The target is a PilZ domain-containing protein from Desulfobulbus: MDKRQYPRIKVRNMHIDVSDGIGACSGTVHDISRSGLCLFDLPARVGRKSASYTVVVSHGDRLFKFRVRPRWQTADRLYKRMGVEIADPPARWRDYVHALEPVARRNG

The starting design is a 93-residue minibinder: SKEEAIEILKKLEKEFDELAGADVDRSIQLLRSMGNLAKKIGSSSWLERIFSKALKLAKFAKNDPKARLKFKIFFFMYFDDDPEYAEIYKELQ

A model of the two together, with the target as the first chain:
């Protein structure tokens, strides 16, 4: 596996709160990697005002704060799906995602 | 502009005060909007006002786990660099 491409992990009960200028909005996280998120259930207006956004991701009692950059988006009729890149993933985030990744064979 | 942001902050604060805690979800949405604007213009006085209002409401709703989580997210998003944040985190546990 190329070390520059991290595995994507489907998650349950993971949520995101986005600060997008004047307002704030929420969505659900469909899958994650050490460097990115796939987001569902966002209002259609998200991602139009800025090149990057501050977000808080919650999963159980764990909270993570970082900046994200939209990379792609599609709109459902009422809601938006969005792929975002994490600008500078904190070590706490990378370690958390790594612990959720399927255990690779340690001997190769 | 900063003057436009302050006008919006005043309107949001008025709406928050008029709710008087009757709708916690709407109140938190208002606090998040206010927090975002106050951070954008760098106003410590507005941040202190928002912090005080948010803390009062969080204490009122402390026995609701969903509200408690929403307040944890709010304080983490807008006040995680505040000297009092660690104490607030403990109070919301």
């Amino acid at each position: 596996m190329d070390k520059r491409q991290y595995p994507r992990i489907k998650v349950r009960n993971m949520h995101i709160d986005v600060s997008d200028g004047i307002g704030a909005c929420s969505g659900t996280v469909h899958d994650i990697s050490r460097s990115g998120l796939c987001l569902f259930d966002l209002p259609a207006r998200v991602g139009r005002k800025s090149a990057s956004y501050t977000v808080v991701v919650s999963h159980g009692d764990r909270l993570f704060k970082f900046r994200v950059r939209p990379r792609w988006q599609t709109a459902d009729r009422l809601y938006k799906r969005m792929g975002v890149e994490i600008a500078d993933p904190p070590a706490r985030w990378r370690d958390y995602v790594h612990a959720l990744e399927p255990v690779a064979r340690r001997n190769g | 502009s900063k003057e436009e942001a302050i006008e919006i902050l005043k309107k949001l604060e008025k709406e928050f005060d008029e709710l008087a805690g009757a709708d916690v979800d709407r109140s938190i949405q208002l606090l998040r909007s206010m927090g975002n604007l106050a951070k954008k213009i760098g106003s410590s006085s507005w941040l202190e006002r928002i912090f005080s209002k948010a803390l009062k409401l969080a204490k009122f709703a402390k026995n609701d786990p969903k509200a408690r989580l929403k307040f944890k997210i709010f304080f983490f998003m807008y006040f995680d660099d505040d000297p009092e944040y660690a104490e607030i985190y403990k109070e919301l546990q």

The site has two parts. The target's strands present hydrophobic Val56 and Leu63 alongside charged Asp17 and Lys65, while its Ser19, Ala24 and the loop between them offer hydrogen-bonding partners. The binder's helix 4 covers the strands with Ile73, Phe76 and Met77, and its helix 2 meets the loop region with Arg32, Ser33 and Asn36.

Every structure and binding effect here is a computational prediction, not a measurement. Each variant is compared with the parent, the best design so far.

## Variant 1: positions 72, 76, 80

We begin with Lys72→Glu/Phe76→Val/Asp80→Ser, which diminishes predicted binding. Val76 keeps the target's Val56 and Lys65 but gives up its Leu63 and Phe64, while Glu72 settles against Leu63. The salt bridge to Lys65 passes from the binder's Asp80 to Asp81. With gains and losses mixed, no single swap can be blamed.

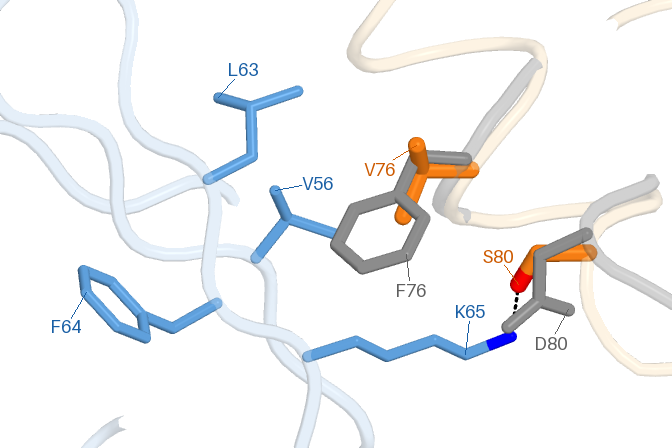
Phe76→Val and Asp80→Ser, with old side chains gray, new ones orange, and target residues Val56, Leu63, Phe64 and Lys65 blue. Only one of the repeated predictions is pictured each time, with dashes for its possible hydrogen bonds; the text goes by what most predictions agree on, which may be fewer bonds.

## Variant 2: positions 8, 76, 78

Under Ile8→Leu/Phe76→Tyr/Tyr78→Lys, the modelled interface becomes far weaker. No reliable bound structure emerges. Tyr76 may bury a hydroxyl in a hydrophobic patch, or Lys78 may repel the target's Lys65.

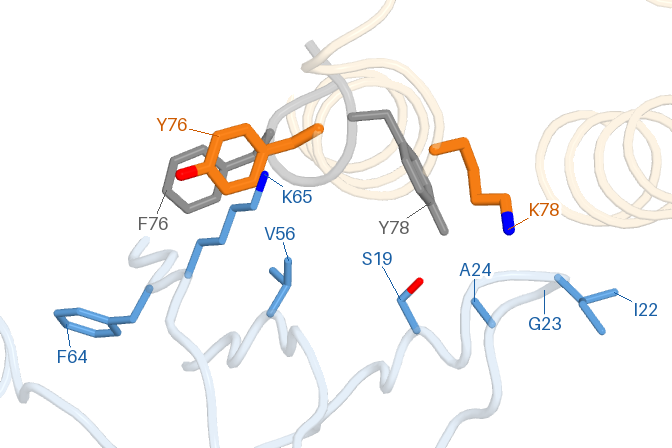
Phe76→Tyr and Tyr78→Lys with target Ser19, Val56, Phe64 and Lys65.

## Variant 3: positions 33, 36, 80

The Ser33→Gln/Asn36→Leu/Asp80→Ser variant is expected to bind far less tightly than the parent, and its placement is uncertain. In the parent, Ser33 hydrogen-bonds to the target's Ile22 backbone and Asn36 to its Ser19. Glutamine may be too long for the first job, and leucine's side chain cannot do the second.

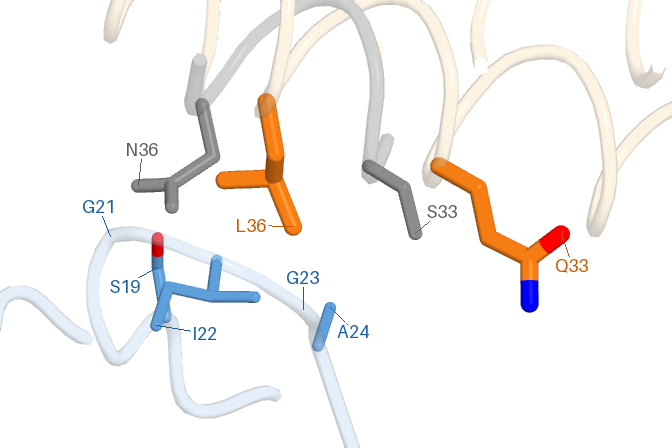
Asn36→Leu and Ser33→Gln with target Ser19, Gly21 and Ile22.

## Variant 4: positions 32, 33, 76

Next is Arg32→Tyr/Ser33→Leu/Phe76→Trp. Predicted binding falls sharply, leaving no trustworthy complex to inspect. Tyrosine cannot keep Arg32's salt bridge to the target's Asp17, leucine lacks Ser33's hydroxyl, and tryptophan adds bulk over the strands. Any of these could contribute.

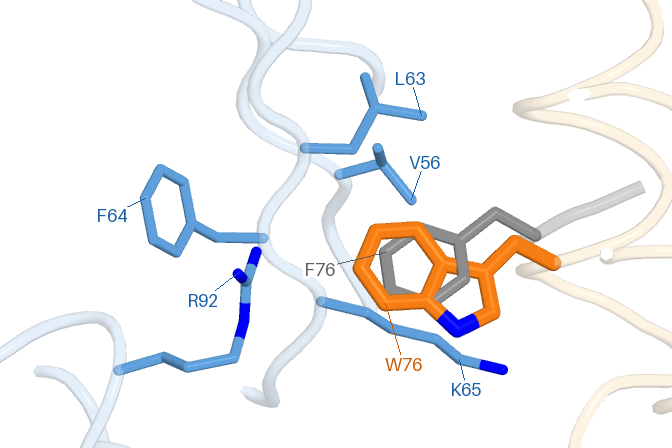
Phe76→Trp with target Val56, Leu63, Phe64, Lys65 and Arg92.

## Variant 5: positions 33, 37, 77

With Ser33→Pro/Leu37→Asn/Met77→Ile, the computed interface is much weaker, and the binder finds no convincing position. Proline removes Ser33's hydroxyl and may distort helix 2. Branched isoleucine may also fit poorly where flexible Met77 lies against the target's Asp17 and Val56.

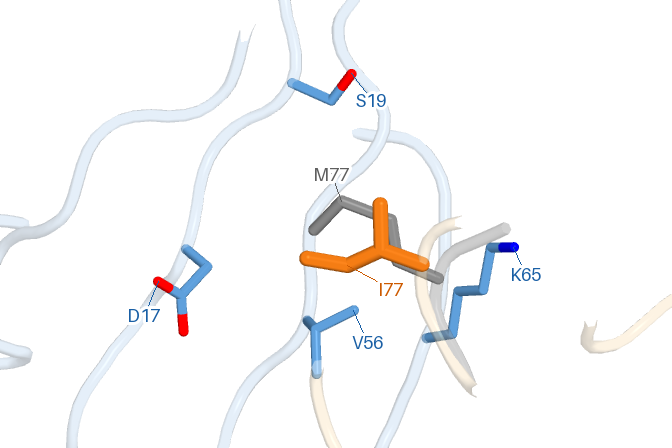
Met77→Ile with target Asp17, Ser19, Val56 and Lys65.

## Variant 6: positions 8, 37, 69

Ile8→Leu/Leu37→Phe/Leu69→Lys is predicted to bind about as tightly as the parent, which stays in place. Position 8 remains off the interface, and Lys69 only grazes the target's Ser58 and Gly60. Phe37 adds packing against the target's Ile22, but the set brings no net benefit.

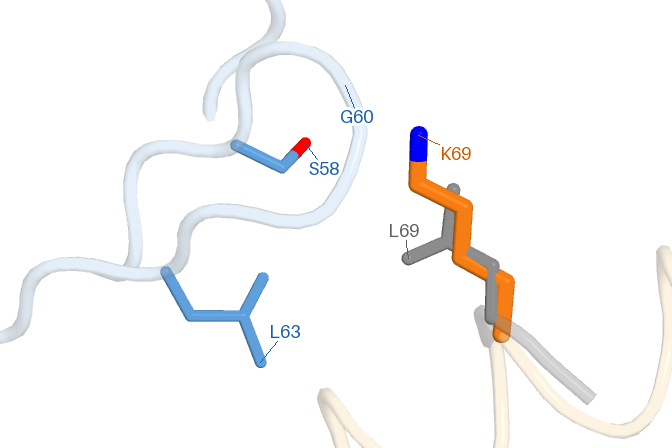
Leu69→Lys with target Ser58, Gly60 and Leu63.

## Variant 7: positions 69, 73, 76

Now consider Leu69→Lys/Ile73→Val/Phe76→Leu. Modelled binding is greatly diminished. Lys69 gains a hydrogen bond to the target's Gly60 backbone, Val73 keeps the same partners, and Leu76 loses the target's Phe64. These modest changes don't explain so large a drop, though the smaller Val73 may pack less snugly.

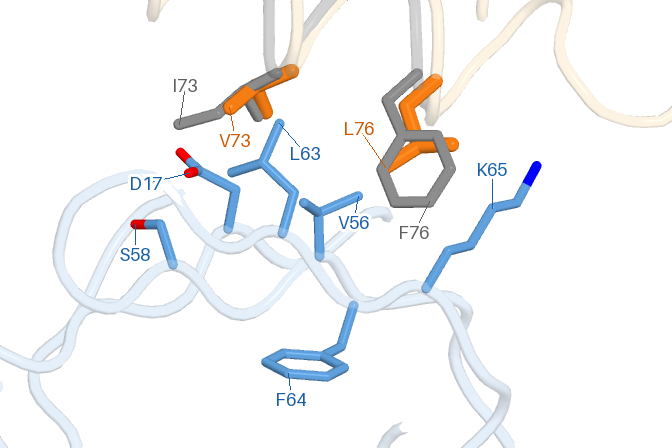
Phe76→Leu and Ile73→Val with target Asp17, Val56, Leu63 and Phe64.

## Variant 8: positions 32, 72, 76

Under Arg32→Asn/Lys72→Asn/Phe76→Val, the predicted interface becomes stronger, and this is the new parent. Asn32 gives up the salt bridge to the target's Asp17 and rests against its Gly23 and Ala24. Asn72, like the lysine, only brushes the target's Leu63. Val76 covers less surface than phenylalanine but keeps its backbone hydrogen bond to the target's Lys65, and Met77 now reaches the target's Thr54.

Smaller side chains may let the helices seat better. Val76 also appears in the weaker variant 1, however, so the credit belongs to the combination.

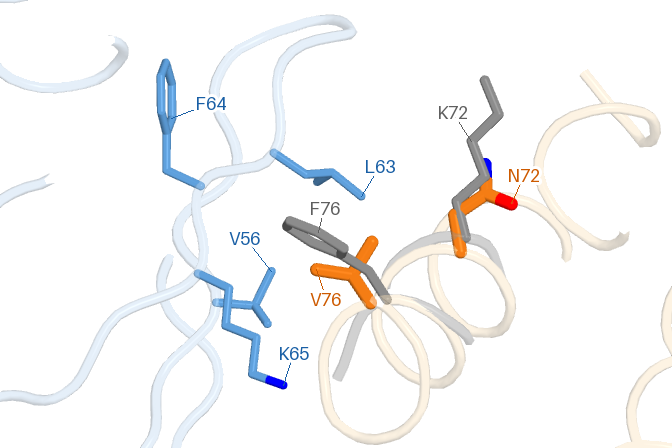
Phe76→Val and Lys72→Asn with target Val56, Leu63, Phe64 and Lys65.

## Variant 9: positions 36, 57, 80

The Asn36→Gln/Leu57→Val/Asp80→Ser variant is expected to bind less tightly than its new parent. The longer Gln36 hydrogen-bonds to the target's Gly21 backbone instead of its Ser19, and Ser33 loses its bond to the target's Ile22. That rearrangement may be the cost, since position 57 is off the interface and Asp81 takes over Asp80's salt bridge.

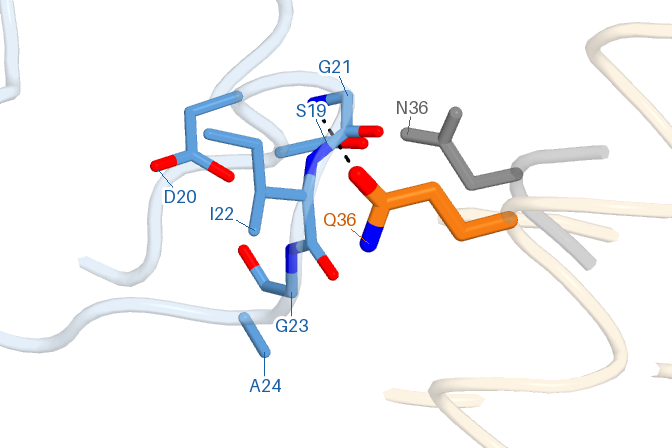
Asn36→Gln with target Ser19, Gly21, Ile22 and Gly23.

## Variant 10: positions 33, 36, 73

Here the swaps are Ser33→His/Asn36→His/Ile73→Trp. Computed binding drops steeply, with no dependable bound arrangement. Rings replace both small polar residues at the target's loop, and tryptophan replaces the isoleucine against its Asp17, Val56 and Leu63. Crowding is a plausible cause.

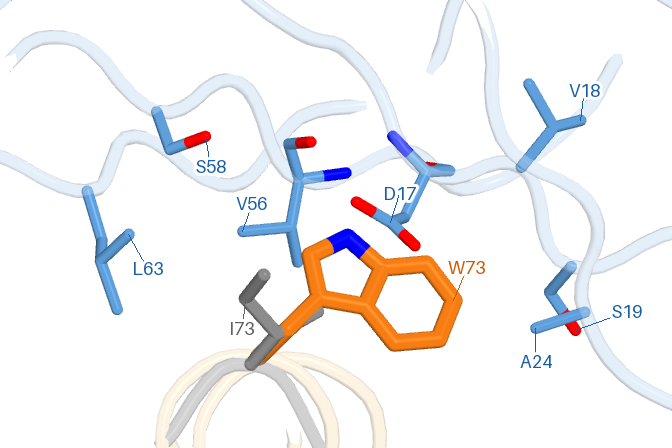
Ile73→Trp, laid onto the parent's pose, with target Asp17, Val56 and Leu63.

## Variant 11: positions 69, 73, 76

With Leu69→Lys/Ile73→Val/Val76→Met, the modelled interface weakens. Lys69 again bonds to the target's Gly60 backbone. Met76 picks up the target's Leu63 while Val73 lets go of it. Together with variant 7, this hints that Ile73 is worth keeping, though neither isolates it.

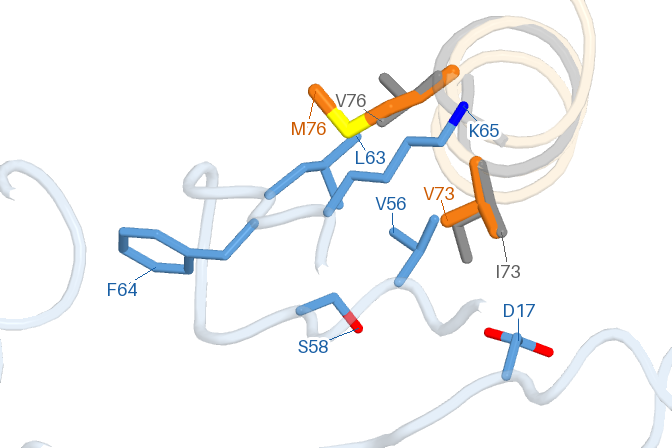
Val76→Met and Ile73→Val with target Asp17, Val56, Leu63 and Lys65.

## Variant 12: positions 40, 76, 80

Lys40→Val/Val76→Ile/Asp80→Tyr is predicted to bind far less tightly than the parent. Position 40 still just skims the target's Gly21, but Ile76 trades the target's Val56 for Leu63. Tyr80 loses the salt bridge to the target's Lys65, and nothing replaces it. The whole binder shifts and Ser33's hydrogen bond disappears, so both parts of the site are disturbed.

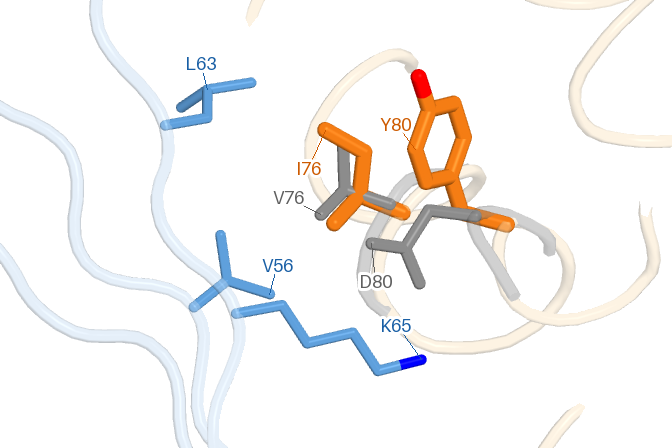
Val76→Ile and Asp80→Tyr with target Val56, Leu63 and Lys65.

## Variant 13: positions 72, 78, 80

Next comes Asn72→Ile/Tyr78→Phe/Asp80→Gly. Predicted binding is essentially unaffected, and the parent stays. Ile72 gains the target's Leu63 as Ile73 loses it, Phe78 remains peripheral, and Met77 reaches the target's Val55. Asp81 inherits the salt bridge to the target's Lys65. The exchanges appear to cancel.

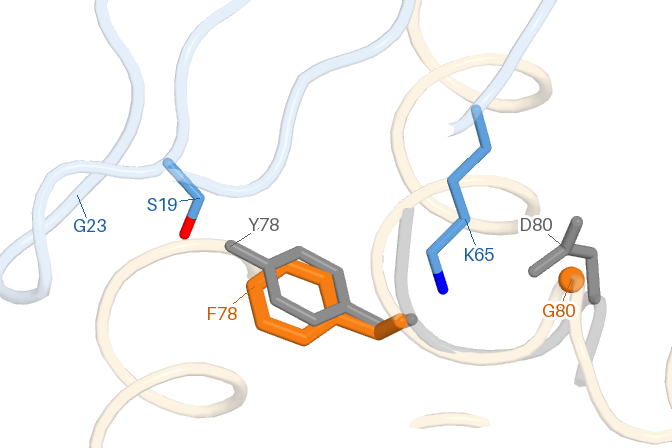
Tyr78→Phe and Asp80→Gly with target Ser19, Gly23 and Lys65.

## Variant 14: positions 19, 36, 80

Under Leu19→Ala/Asn36→Gln/Asp80→Ser, the computed interface becomes weaker. The binder's position 19 makes no lasting target contact, and Asp81 again supplies the salt bridge. Gln36 hydrogen-bonds to the target's backbone at Gly21, Ile22 and Gly23, but the bonds made by Asn36 and Ser33 are gone. As in variant 9, new hydrogen bonds seem a poor substitute for the original arrangement.

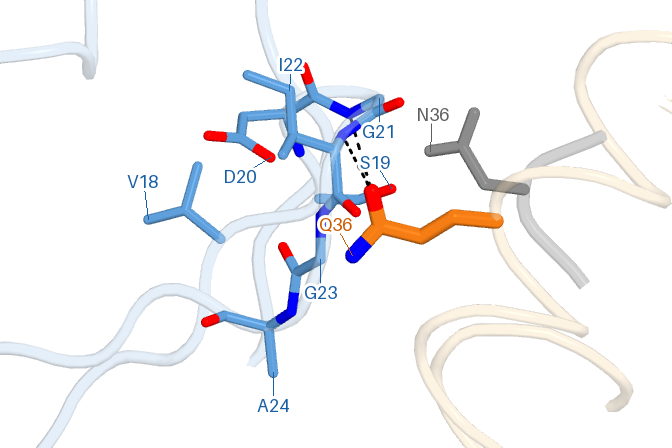
Asn36→Gln with target Ser19 through Ala24.

## Variant 15: positions 39, 69, 80

The Lys39→Asn/Leu69→Gln/Asp80→Ser variant is expected to bind more tightly than the parent, and replaces it. Asn39 is off the interface, and Gln69 lightly touches the target's Ser58, Gly60 and Leu63, an edge that may suit a polar residue. Asp81 takes the salt bridge, and Met77 extends onto the target's Val18 and Val55.

The clearest gains thus come from unswapped residues. Ser80 also occurs in weaker variants, so no swap earns individual credit.

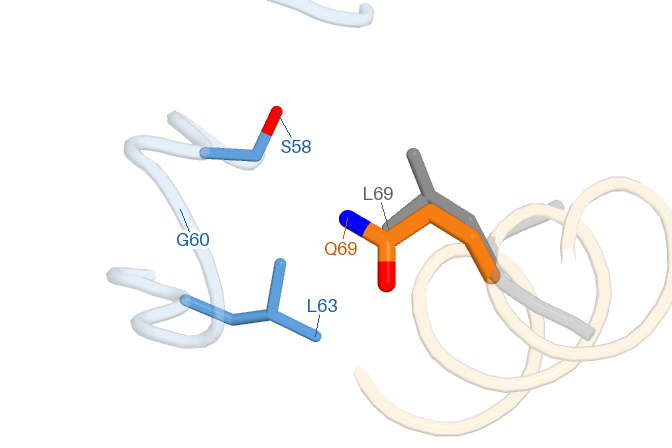
Leu69→Gln with target Ser58, Gly60 and Leu63.

## Variant 16: positions 5, 36, 51

Here we examine Ala5→Gly/Asn36→Leu/Phe51→Leu. Modelled binding is greatly reduced. Leu36 still lies against the target's Gly21 and Ile22 but cannot hydrogen-bond to its Ser19. Tyr78 loses its own bond to that serine, and Asn32 and Met77 lose the target's Ala24 and Val18, respectively. The missing amide is a likely cause, although Gly5 and Leu51, both off the interface, could loosen the binder's fold.

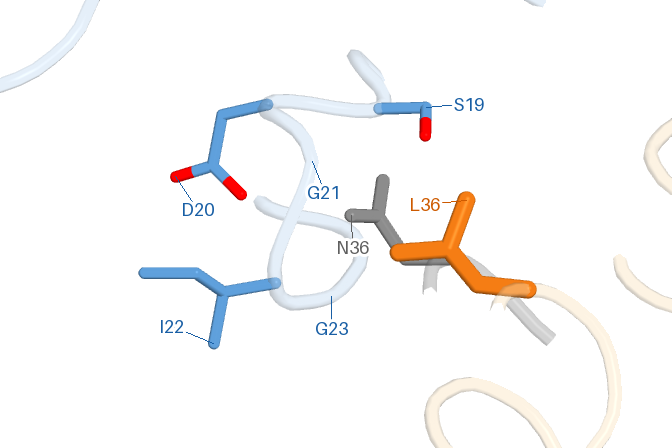
Asn36→Leu with target Ser19, Gly21 and Ile22.

## What this target wants

The best design is variant 15, predicted to bind far better than the start, with a confidently modelled interface. It carries Arg32→Asn/Lys39→Asn/Leu69→Gln/Lys72→Asn/Phe76→Val/Asp80→Ser.

Its sequence is: SKEEAIEILKKLEKEFDELAGADVDRSIQLLNSMGNLANKIGSSSWLERIFSKALKLAKFAKNDPKARQKFNIFFVMYFSDDPEYAEIYKELQ

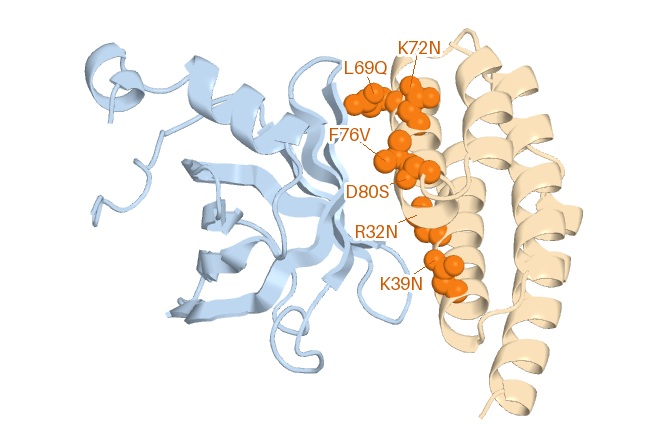
The final complex, with the target pale blue, the binder pale orange and side chains that differ from the start as orange spheres.

Because swaps always come in groups, preferences at single positions are inferences. At the target's loop, the predictions favor short polar side chains: Ser33 bonding to the target's Ile22 backbone, Asn36 bonding to its Ser19, and Asn32 resting on its Ala24. The binder's Lys40 and Tyr78 add hydrogen bonds to the target's Gly21 backbone and Ser19, respectively.

Over the strands, they favor aliphatic side chains of particular sizes. Ile73 and a compact Val76 cover the target's Val56 and Leu63, and flexible Met77 spreads across the sheet. The target's Lys65 is held by the backbone of binder residues 76 and 77 and by a nearby acid, either Asp80 or Asp81.

The predictions disfavor every variant that replaces Ser33, Asn36, Ile73 or Met77, and every one that swaps in something larger than valine at 76. They also argue against leaving the target's Lys65 without an acidic partner, or adding contacts at the expense of the existing hydrogen bonds to its loop.